# Side-chain recognition between a nanobody and a ferredoxin

The target is a ferredoxin from Methanobacteriales.

Target sequence: MAKVELERMMCISCGNCIDICPDFFEFAGDGLSHLKALKNTEETEEIEVEDPSCCTQAEELCPVSIIHVYD

Starting nanobody, numbered sequentially along the chain: EVQLVESGGGVVQPGRSLRLSCAASGFTLSSYSIHWVRQAPGKGLEWIGNILFTGNTNYNPSLKSLVTISRDDSTNTLYLQMNSLRAEDTAIYYCARVAYHYGYGGGGYDYWGKGTLVTVSS

Structure prediction before any mutation:
């Protein structure tokens, strides 16, 4: 299992993570990135997944380094 | 010099449609992620949606069925189409550019215009 963590409150709304990894990331109604698997937004969001897939690319492309993938 | 100029606002009746424009100069729109935001009288900023440099659009879920964002690269102009307008859509509408590493929580907008006023009134 891998953990994907998003520090939403530091998001600058550039959209890189959503472009590269739309299966996992979307914009919430406040214009910040949000993990799609969660029903509600939180200041720091996390999910556990068997395959982090494109999340590793989203982590790499985030200009403020707020996406973290832990294996 | 980077500028964003919104236009197309005015007084419209409830239920009507309106298209706003955002003319960009000093940079190429398609190289940046551009957002539409609005501010109703006495309220904070509300995010409407964006168009990313890839051309993908994203919308506030509460507005998704009512708005469409598009971009015309030949005129370097961004559009916001609004349908089924309601009194609560009365606001000043802004387009804004996101810069990398700009440190505001809730979006790092480095340039935006003076806005265009939309009043929805019967």
């Amino acid at each position: 299992m891998a953990k994907v963590e998003l520090e939403r409150m530091m998001c600058i709304s550039c959209g890189n993570c959503i472009d590269i990894c739309p299966d996992f990331f979307e914009f919430a109604g406040d214009g910040l990135s949000h993990l799609k698997a969660l029903k509600n937004t939180e200041e720091t969001e996390e999910i556990e997944v068997e395959d982090p897939s494109c999340c590793t690319q989203a982590e790499e492309l985030c200009p403020v380094s707020i996406i973290h993938v832990y294996d | 010099e980077v500028q964003l100029v919104e236009s197309g606002g005015g007084v419209v009746q409830p239920g009507r449609s309106l298209r706003l424009s955002c003319a960009a100069s000093g940079f190429t729109l398609s190289s940046y992620s551009i957002h539409w935001v609005r501010q109703a009288p006495g309220k904070g900023l509300e995010w409407i949606g964006n168009i990313l440099f890839t051309g993908n659009t994203n919308y506030n879920p509460s507005l998704k069925s009512l708005v469409t964002i598009s971009r015309d690269d030949s005129t370097n102009t961004l559009y916001l189409q609004m349908n089924s307008l309601r009194a609560e859509d009365t606001a000043i509408y802004y387009c804004a550019r996101v810069a990398y590493h700009y440190g505001y929580g809730g979006g790092g907008y480095d340039y935006w215009g003076k806005g265009t006023l939309v009043t929805v009134s019967s």

None of these binders has been made or assayed, so every structure and every effect on binding is a prediction.

## Round 1: N50W and G107T

With N50W in CDR2 and G107T in CDR3, the nanobody ranks far lower than the starting design, which remains the parent sequence. In the parent, binder Asn50 rests against target Phe27, while binder Gly107 grazes target Cys11, Ile12, Ser13 and Leu32. The variant cannot be placed reliably on the target. Both replacements add bulk close to the target surface, so crowding is plausible, but neither can be singled out.

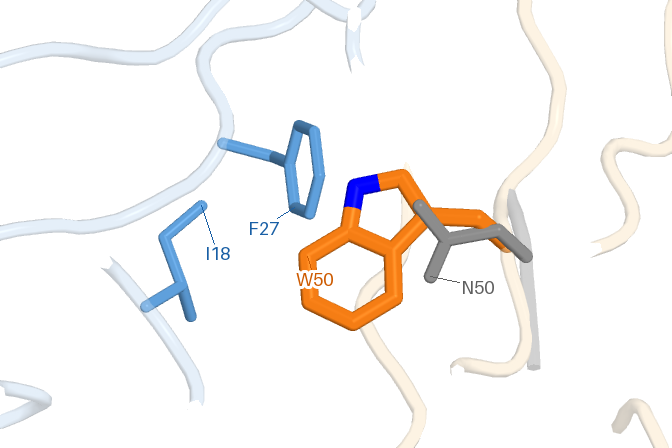
N50W, overlaid on the parent's pose near target Ile18 and Phe27, with the old side chain gray, the new one orange and target residues blue. Dashes in these pictures mark polar contacts in a single prediction; the text counts only contacts that most of the models share.

## Round 2: L52I and H101I

The pair L52I in CDR2 and H101I in CDR3 is far inferior by the score. Binder Leu52 lies against target Gly15, Asp19 and Phe27, whereas binder His101 has no lasting contact with the target. No dependable binding mode emerges for the variant. Isoleucine is as large as leucine but branches nearer the backbone, which may spoil the fit, although an indirect effect of position 101 is also possible.

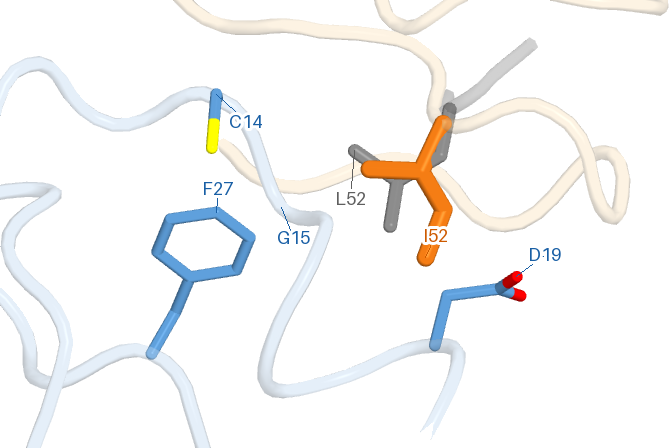
L52I beside target Cys14, Gly15, Asp19 and Phe27.

## Round 3: L52Y

The single replacement L52Y ranks far lower than the parent sequence. The leucine's defined seat on target Gly15, Asp19 and Phe27 gives way to an uncertain complex. Because target Gly15 has no side chain, a binder residue can approach the backbone closely here, and a long, rigid phenol ring probably fits that surface less well than leucine does.

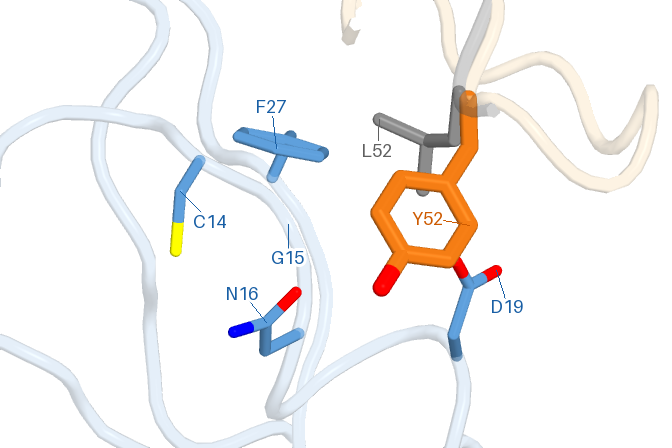
L52Y, overlaid on the parent's pose, with target Gly15, Asn16, Asp19 and Phe27.

## Round 4: A99L and G107N

Combining A99L and G107N, both in CDR3, gives a design that is much inferior by the score. Binder Ala99 and Gly107 each lie at the edge of contact with target Ile12, and with their larger successors the orientation of the nanobody is unresolved. CDR3 may have little spare room beside this target loop, though the pair does not reveal which position objects.

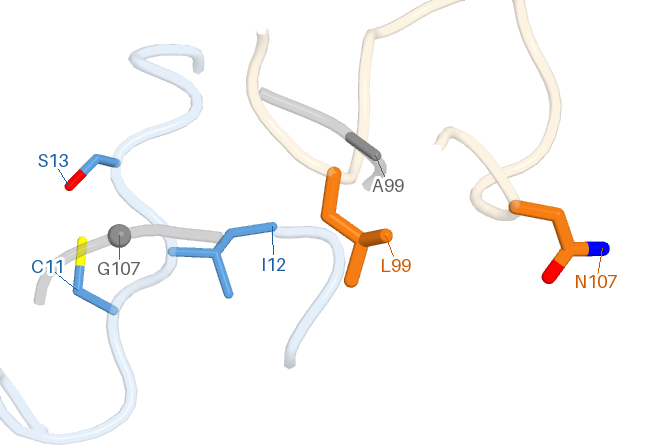
G107N and A99L, overlaid on the parent's pose, with target Cys11, Ile12 and Ser13.

## Round 5: A99G and Y104M

With A99G and Y104M in CDR3, the design ranks higher, and both replacements pass into the new parent sequence. Binder Gly99 only brushes target Ile12, as the alanine did. Binder Tyr104 had marginal contact with target Cys11 and Ile12, and Met104 has no consistent partner. These contacts do not explain the gain. Glycine permits backbone angles that alanine disfavors and may let CDR3 settle differently, but this round alone cannot divide the credit.

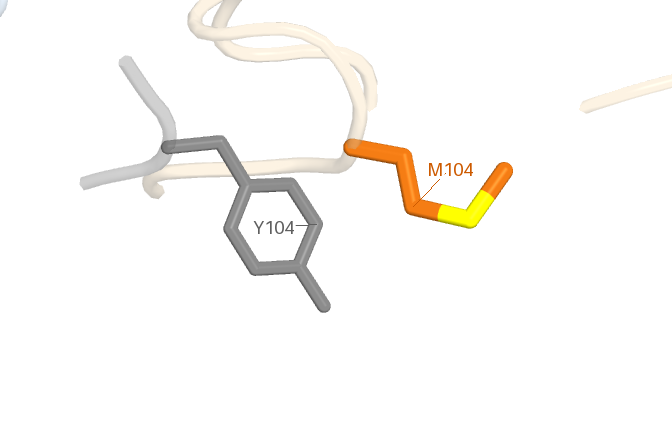
Y104M, with the previous binder overlaid on the new pose and no target residue near enough to draw.

## Round 6: T54E

T54E, in CDR2, ranks lower and is not retained. Binder Thr54 touches target Asp19 and forms a hydrogen bond with it. Glu54 still lies against that helical residue, but it replaces a hydroxyl donor with a carboxylate and brings negative charges together. The lost bond and the repulsion are the likely costs.

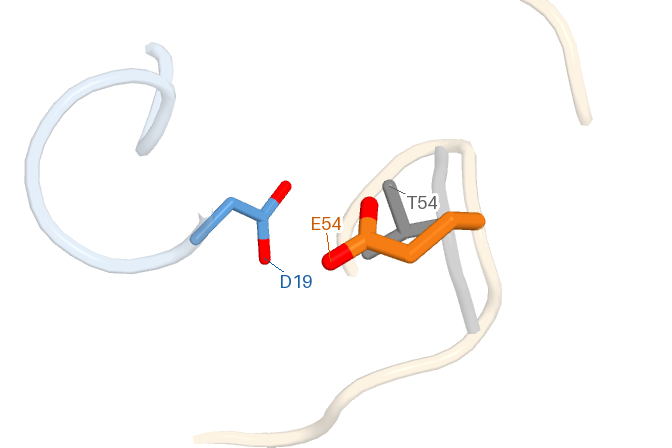
T54E next to target Asp19.

## Round 7: L52V and G99V

The variant carrying L52V and G99V is far inferior by the score. In the current parent, binder Leu52 contacts target Gly15 and Phe27, and binder Gly99 skims target Ile12. The variant has no trustworthy docked arrangement. Valine may be too short to cover the leucine's patch, too bulky and restrictive at position 99, or both.

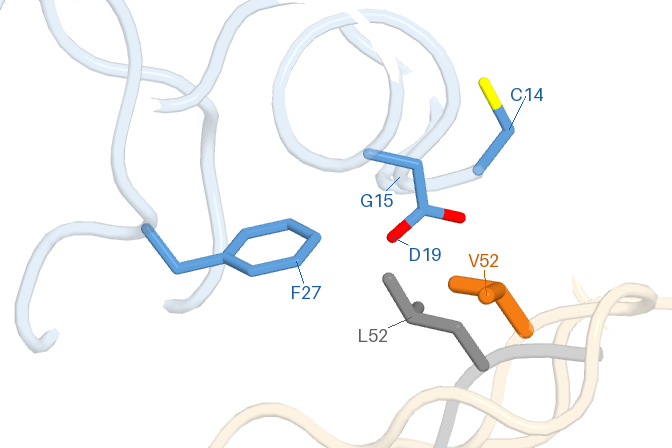
L52V with target Cys14, Gly15, Asp19 and Phe27.

## Round 8: Y109R

Y109R, near the end of CDR3, ranks far lower. Binder Tyr109 makes only glancing contact with target Ser13, yet with arginine the model finds no convincing complex. So small a contact does not account for the result. The aromatic ring may support the conformation of CDR3 in a way that a flexible, charged side chain cannot.

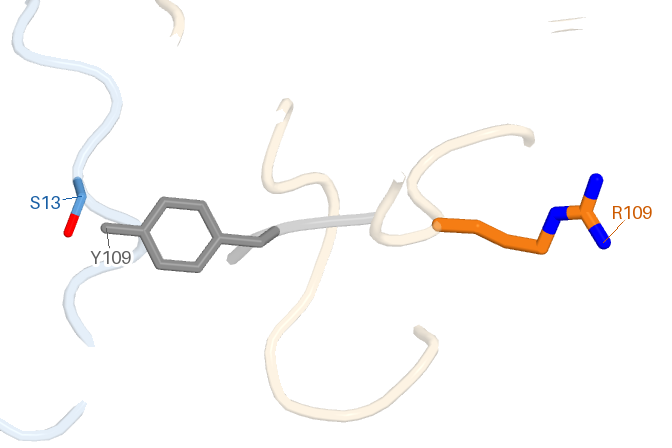
Y109R, overlaid on the parent's pose, near target Ser13.

## Round 9: M104Y

M104Y returns the starting residue to this CDR3 position and is superior by the score, so the variant becomes the parent sequence. Where methionine had no regular partner, binder Tyr104 lies against target Met9 and forms a hydrogen bond with target Glu43. Neighboring binder Gly105 also gains a main-chain hydrogen bond with the backbone of target Met9. Tyrosine seems suited to this site because it offers a ring to the nonpolar methionine and a hydroxyl to the carboxylate.

The parent now differs from the start only by A99G. The same tyrosine lacked these contacts when position 99 was alanine, which suggests that glycine acts through the shape of the loop.

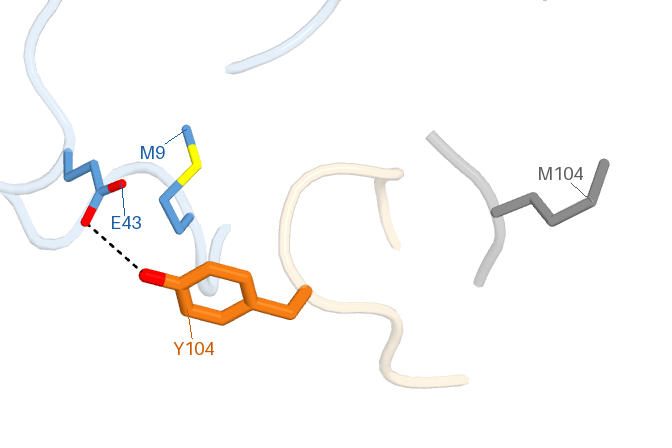
M104Y with target Met9 and Glu43, the previous binder overlaid on the new pose.

## Round 10: N50Q and T54N

Together, the CDR2 replacements N50Q and T54N rank far lower. The parent sets binder Asn50 against target Phe27 and bonds binder Thr54 to target Asp19, while the variant's placement is too uncertain to assign contacts. Both replacements keep a neutral, polar side chain but lengthen it. Reach and geometry may therefore matter at one or both sites, beyond polarity alone.

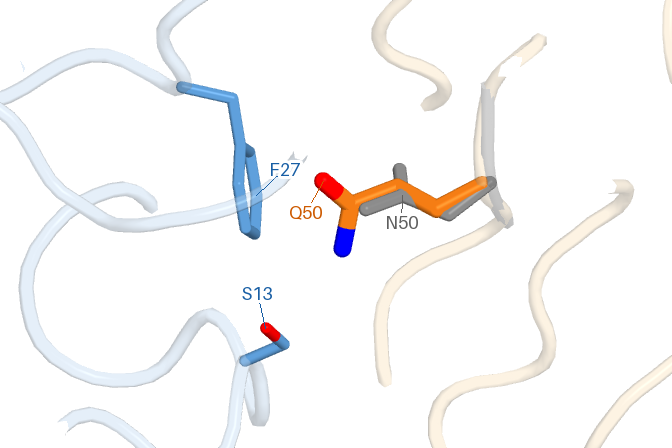
N50Q, overlaid on the parent's pose, with target Ser13 and Phe27.

## Round 11: G107E

By the score, G107E in CDR3 is inferior to the parent sequence. Binder Gly107 passes lightly over target Cys11, Ile12, Ser13 and Leu32, whereas Glu107 keeps only a faint contact with Ile12. Binder Leu52 gains contact with target Asp19, but binder Val98, Tyr102 and Tyr104 lose their packing against target Ile12, Met10 and Met9, respectively. Making room for the side chain appears to displace other parts of CDR3.

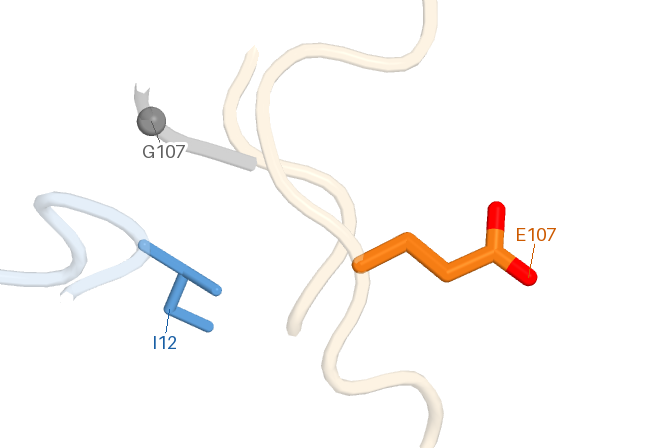
G107E near target Ile12, the previous binder overlaid on the new pose.

## Round 12: Y102F and G105P

Introducing Y102F and G105P into CDR3 yields a design that ranks lower. Binder Tyr102 leans on target Met10, a contact that Phe102 does not sustain. Binder Pro105 merely grazes target Met9, without the backbone hydrogen bond that glycine made. Binder Tyr104 also loses target Met9 and Glu43, and binder Val98 loses target Ser13, although binder Tyr100 picks up target Cys14. Proline restricts the backbone and has no amide hydrogen, so it could reshape the loop, but the missing hydroxyl at position 102 may contribute too.

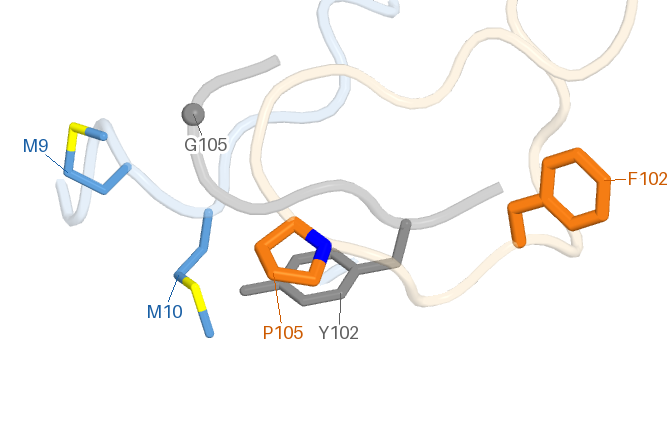
G105P and Y102F with target Met9 and Met10, the previous binder overlaid on the new pose.

## Round 13: H35N

H35N, in CDR1, is far inferior by the score. Binder His35 presses against target Ser13 and hydrogen-bonds to its backbone, while the shorter Asn35 hardly reaches it. Binder Ser33 shifts its hydrogen bond from the backbone of target Cys14 to that of Ser13. Binder Asn50 and Thr54 lose their packing against target Phe27 and Asp19, respectively, though binder Tyr104 gains target Met10. The histidine probably helps hold both CDR1 and CDR2 in register with the target.

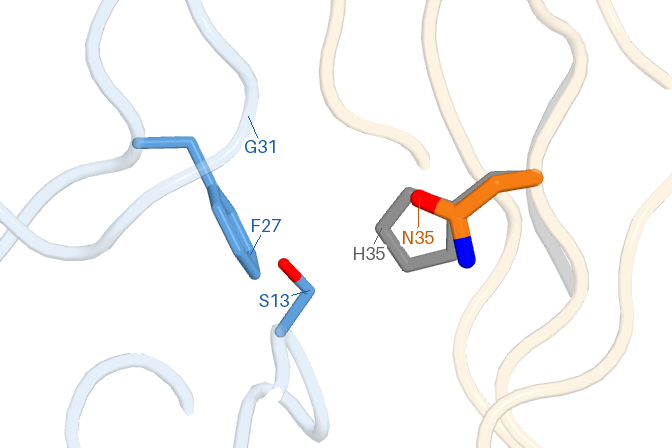
H35N with target Ser13, Phe27 and Gly31.

## Round 14: L52F and Y102G

A design with L52F in CDR2 and Y102G in CDR3 ranks much lower. In the parent, binder Leu52 meets target Gly15 and Phe27, and binder Tyr102 meets target Met10. The variant adopts no reliable position. One replacement adds a rigid ring and the other removes an entire side chain, and either could disturb the fit.

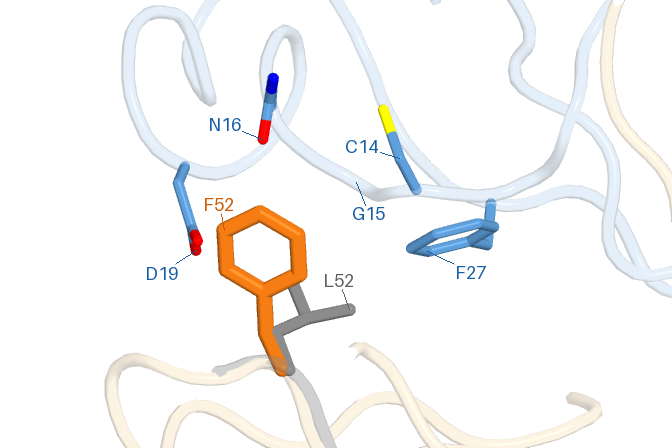
L52F, overlaid on the parent's pose, with target Gly15, Asn16, Asp19 and Phe27.

## Round 15: G107V

G107V ranks lower than the parent sequence. Binder Val107 stays in light contact with target Cys11, Ser13 and Leu32, and exchanges Ile12 for Gly31. Binder Leu52 and Tyr100 gain target Asp19 and Cys14, respectively, but binder Tyr102 leaves target Met10, and binder Tyr104 leaves target Met9 and Glu43. Nonpolar valine and charged glutamate thus cost the same methionine contacts, which points to a need for glycine's small size or backbone freedom.

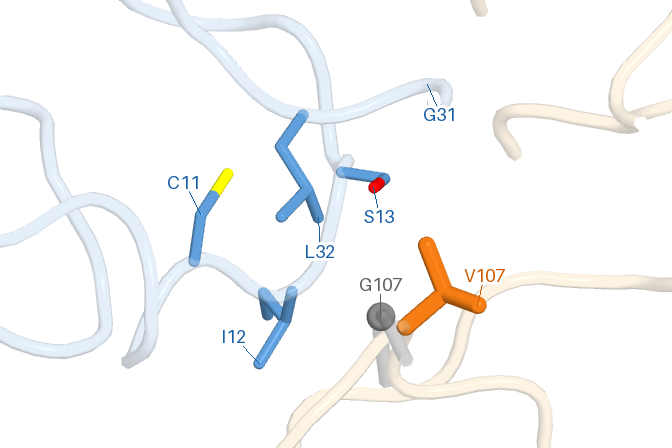
G107V with target Cys11, Ile12, Ser13, Gly31 and Leu32.

## Round 16: L52G

The L52G replacement is much inferior by the score. Binder Gly52 has no persistent contact with the target, so the leucine's packing against target Gly15 and Phe27 is gone. Elsewhere, binder Ser33 bonds to the backbone of target Ser13, binder His35 meets target Phe27, and binder Tyr104 meets target Met10. These additions apparently do not make up for the nonpolar surface that leucine buries.

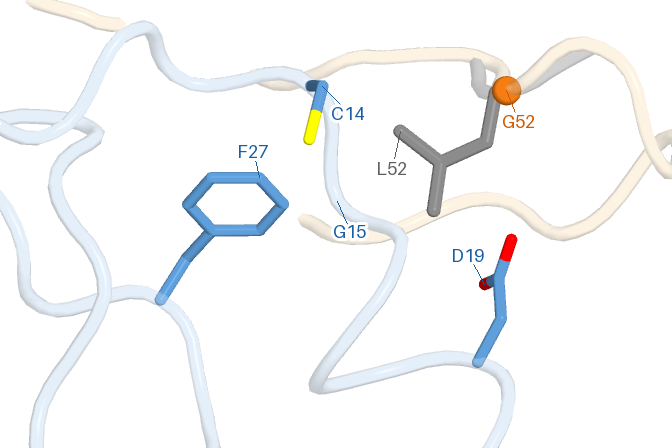
L52G beside target Cys14, Gly15, Asp19 and Phe27.

## Round 17: L52F

On its own, L52F ranks far lower. With phenylalanine in place of the leucine that covers target Gly15 and Phe27, the complex is again poorly defined. This replacement is therefore enough to produce a drop like that in round 14, though the effect of Y102G remains unknown. Since both aromatic residues and glycine fare badly as single replacements, position 52 seems to select for size and shape as well as hydrophobicity.

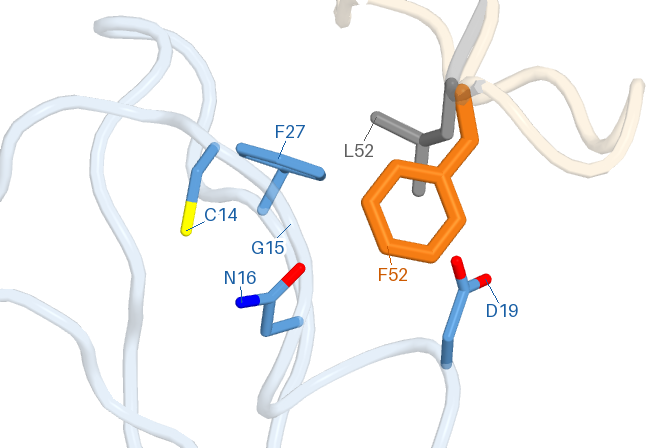
L52F, overlaid on the parent's pose, among target Cys14, Gly15, Asn16, Asp19 and Phe27.

## Round 18: Y100V and G108K

The CDR3 pair Y100V and G108K is far inferior by the score. In the parent, binder Tyr100 rests on target Pro63, and binder Gly108 shares a backbone hydrogen bond with target Ile12. No credible arrangement is found for the variant. Valine lacks the broad ring that suits a proline surface, and lysine may obstruct the close approach of the backbones, but their effects cannot be separated.

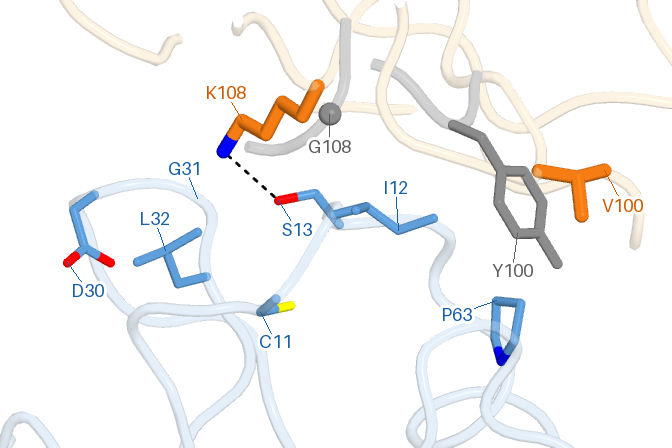
G108K and Y100V with target residues including Ile12, Ser13, Asp30 and Pro63.

## The highest-ranking design

The best design is the parent sequence from round 9: EVQLVESGGGVVQPGRSLRLSCAASGFTLSSYSIHWVRQAPGKGLEWIGNILFTGNTNYNPSLKSLVTISRDDSTNTLYLQMNSLRAEDTAIYYCARVGYHYGYGGGGYDYWGKGTLVTVSS

It ranks far higher than the start, and its predicted interface is of moderate confidence. Because position 104 returns to tyrosine, the whole difference comes from A99G. Gly99 itself scarcely meets the target, so the gain in predicted binding most likely comes from how the rest of CDR3 is presented.

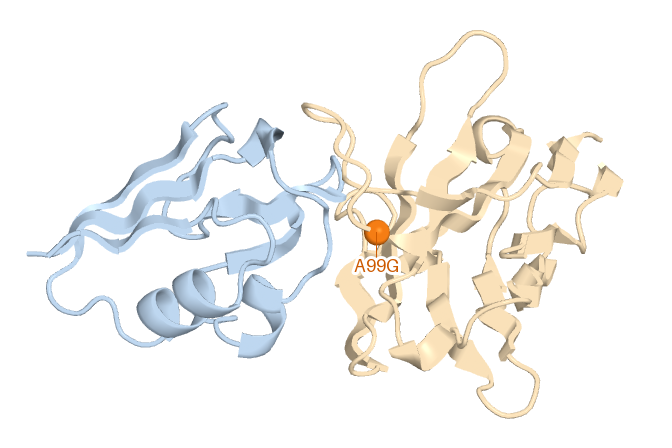
The whole final complex, with the target pale blue, the binder pale orange and the site of A99G marked by orange spheres.

## What this target wants from a binder

The predictions favor a binder that follows the backbone of the target loop from Ile12 to Cys14. Binder Ser33, His35 and Gly108 supply hydrogen bonds there, and Val98 adds compact nonpolar packing. Target Phe27 is covered by binder Trp47, Asn50, Leu52 and Asn58, with leucine preferred among the residues tried at position 52, while framework Trp47 and Asn60 engage the region around target Gly29. Target Asp19 is best met by neutral hydrogen-bond donors, as binder Thr54 and Asn56 are.

In CDR3, the predictions favor tyrosines at positions 100, 102 and 104, facing target Pro63, Met10 and Met9, with the last also bonding to target Glu43. They favor glycine at binder positions 99 and 107 and tyrosine at 109, despite little direct contact. The preferences at positions 100, 102, 105 and 108 are less certain, since these change only in paired replacements.

The computed rankings argue against an aromatic ring or a missing side chain at binder position 52, an acid at 54, a shorter side chain at 35, arginine at 109, and added bulk or rigidity at the CDR3 glycines.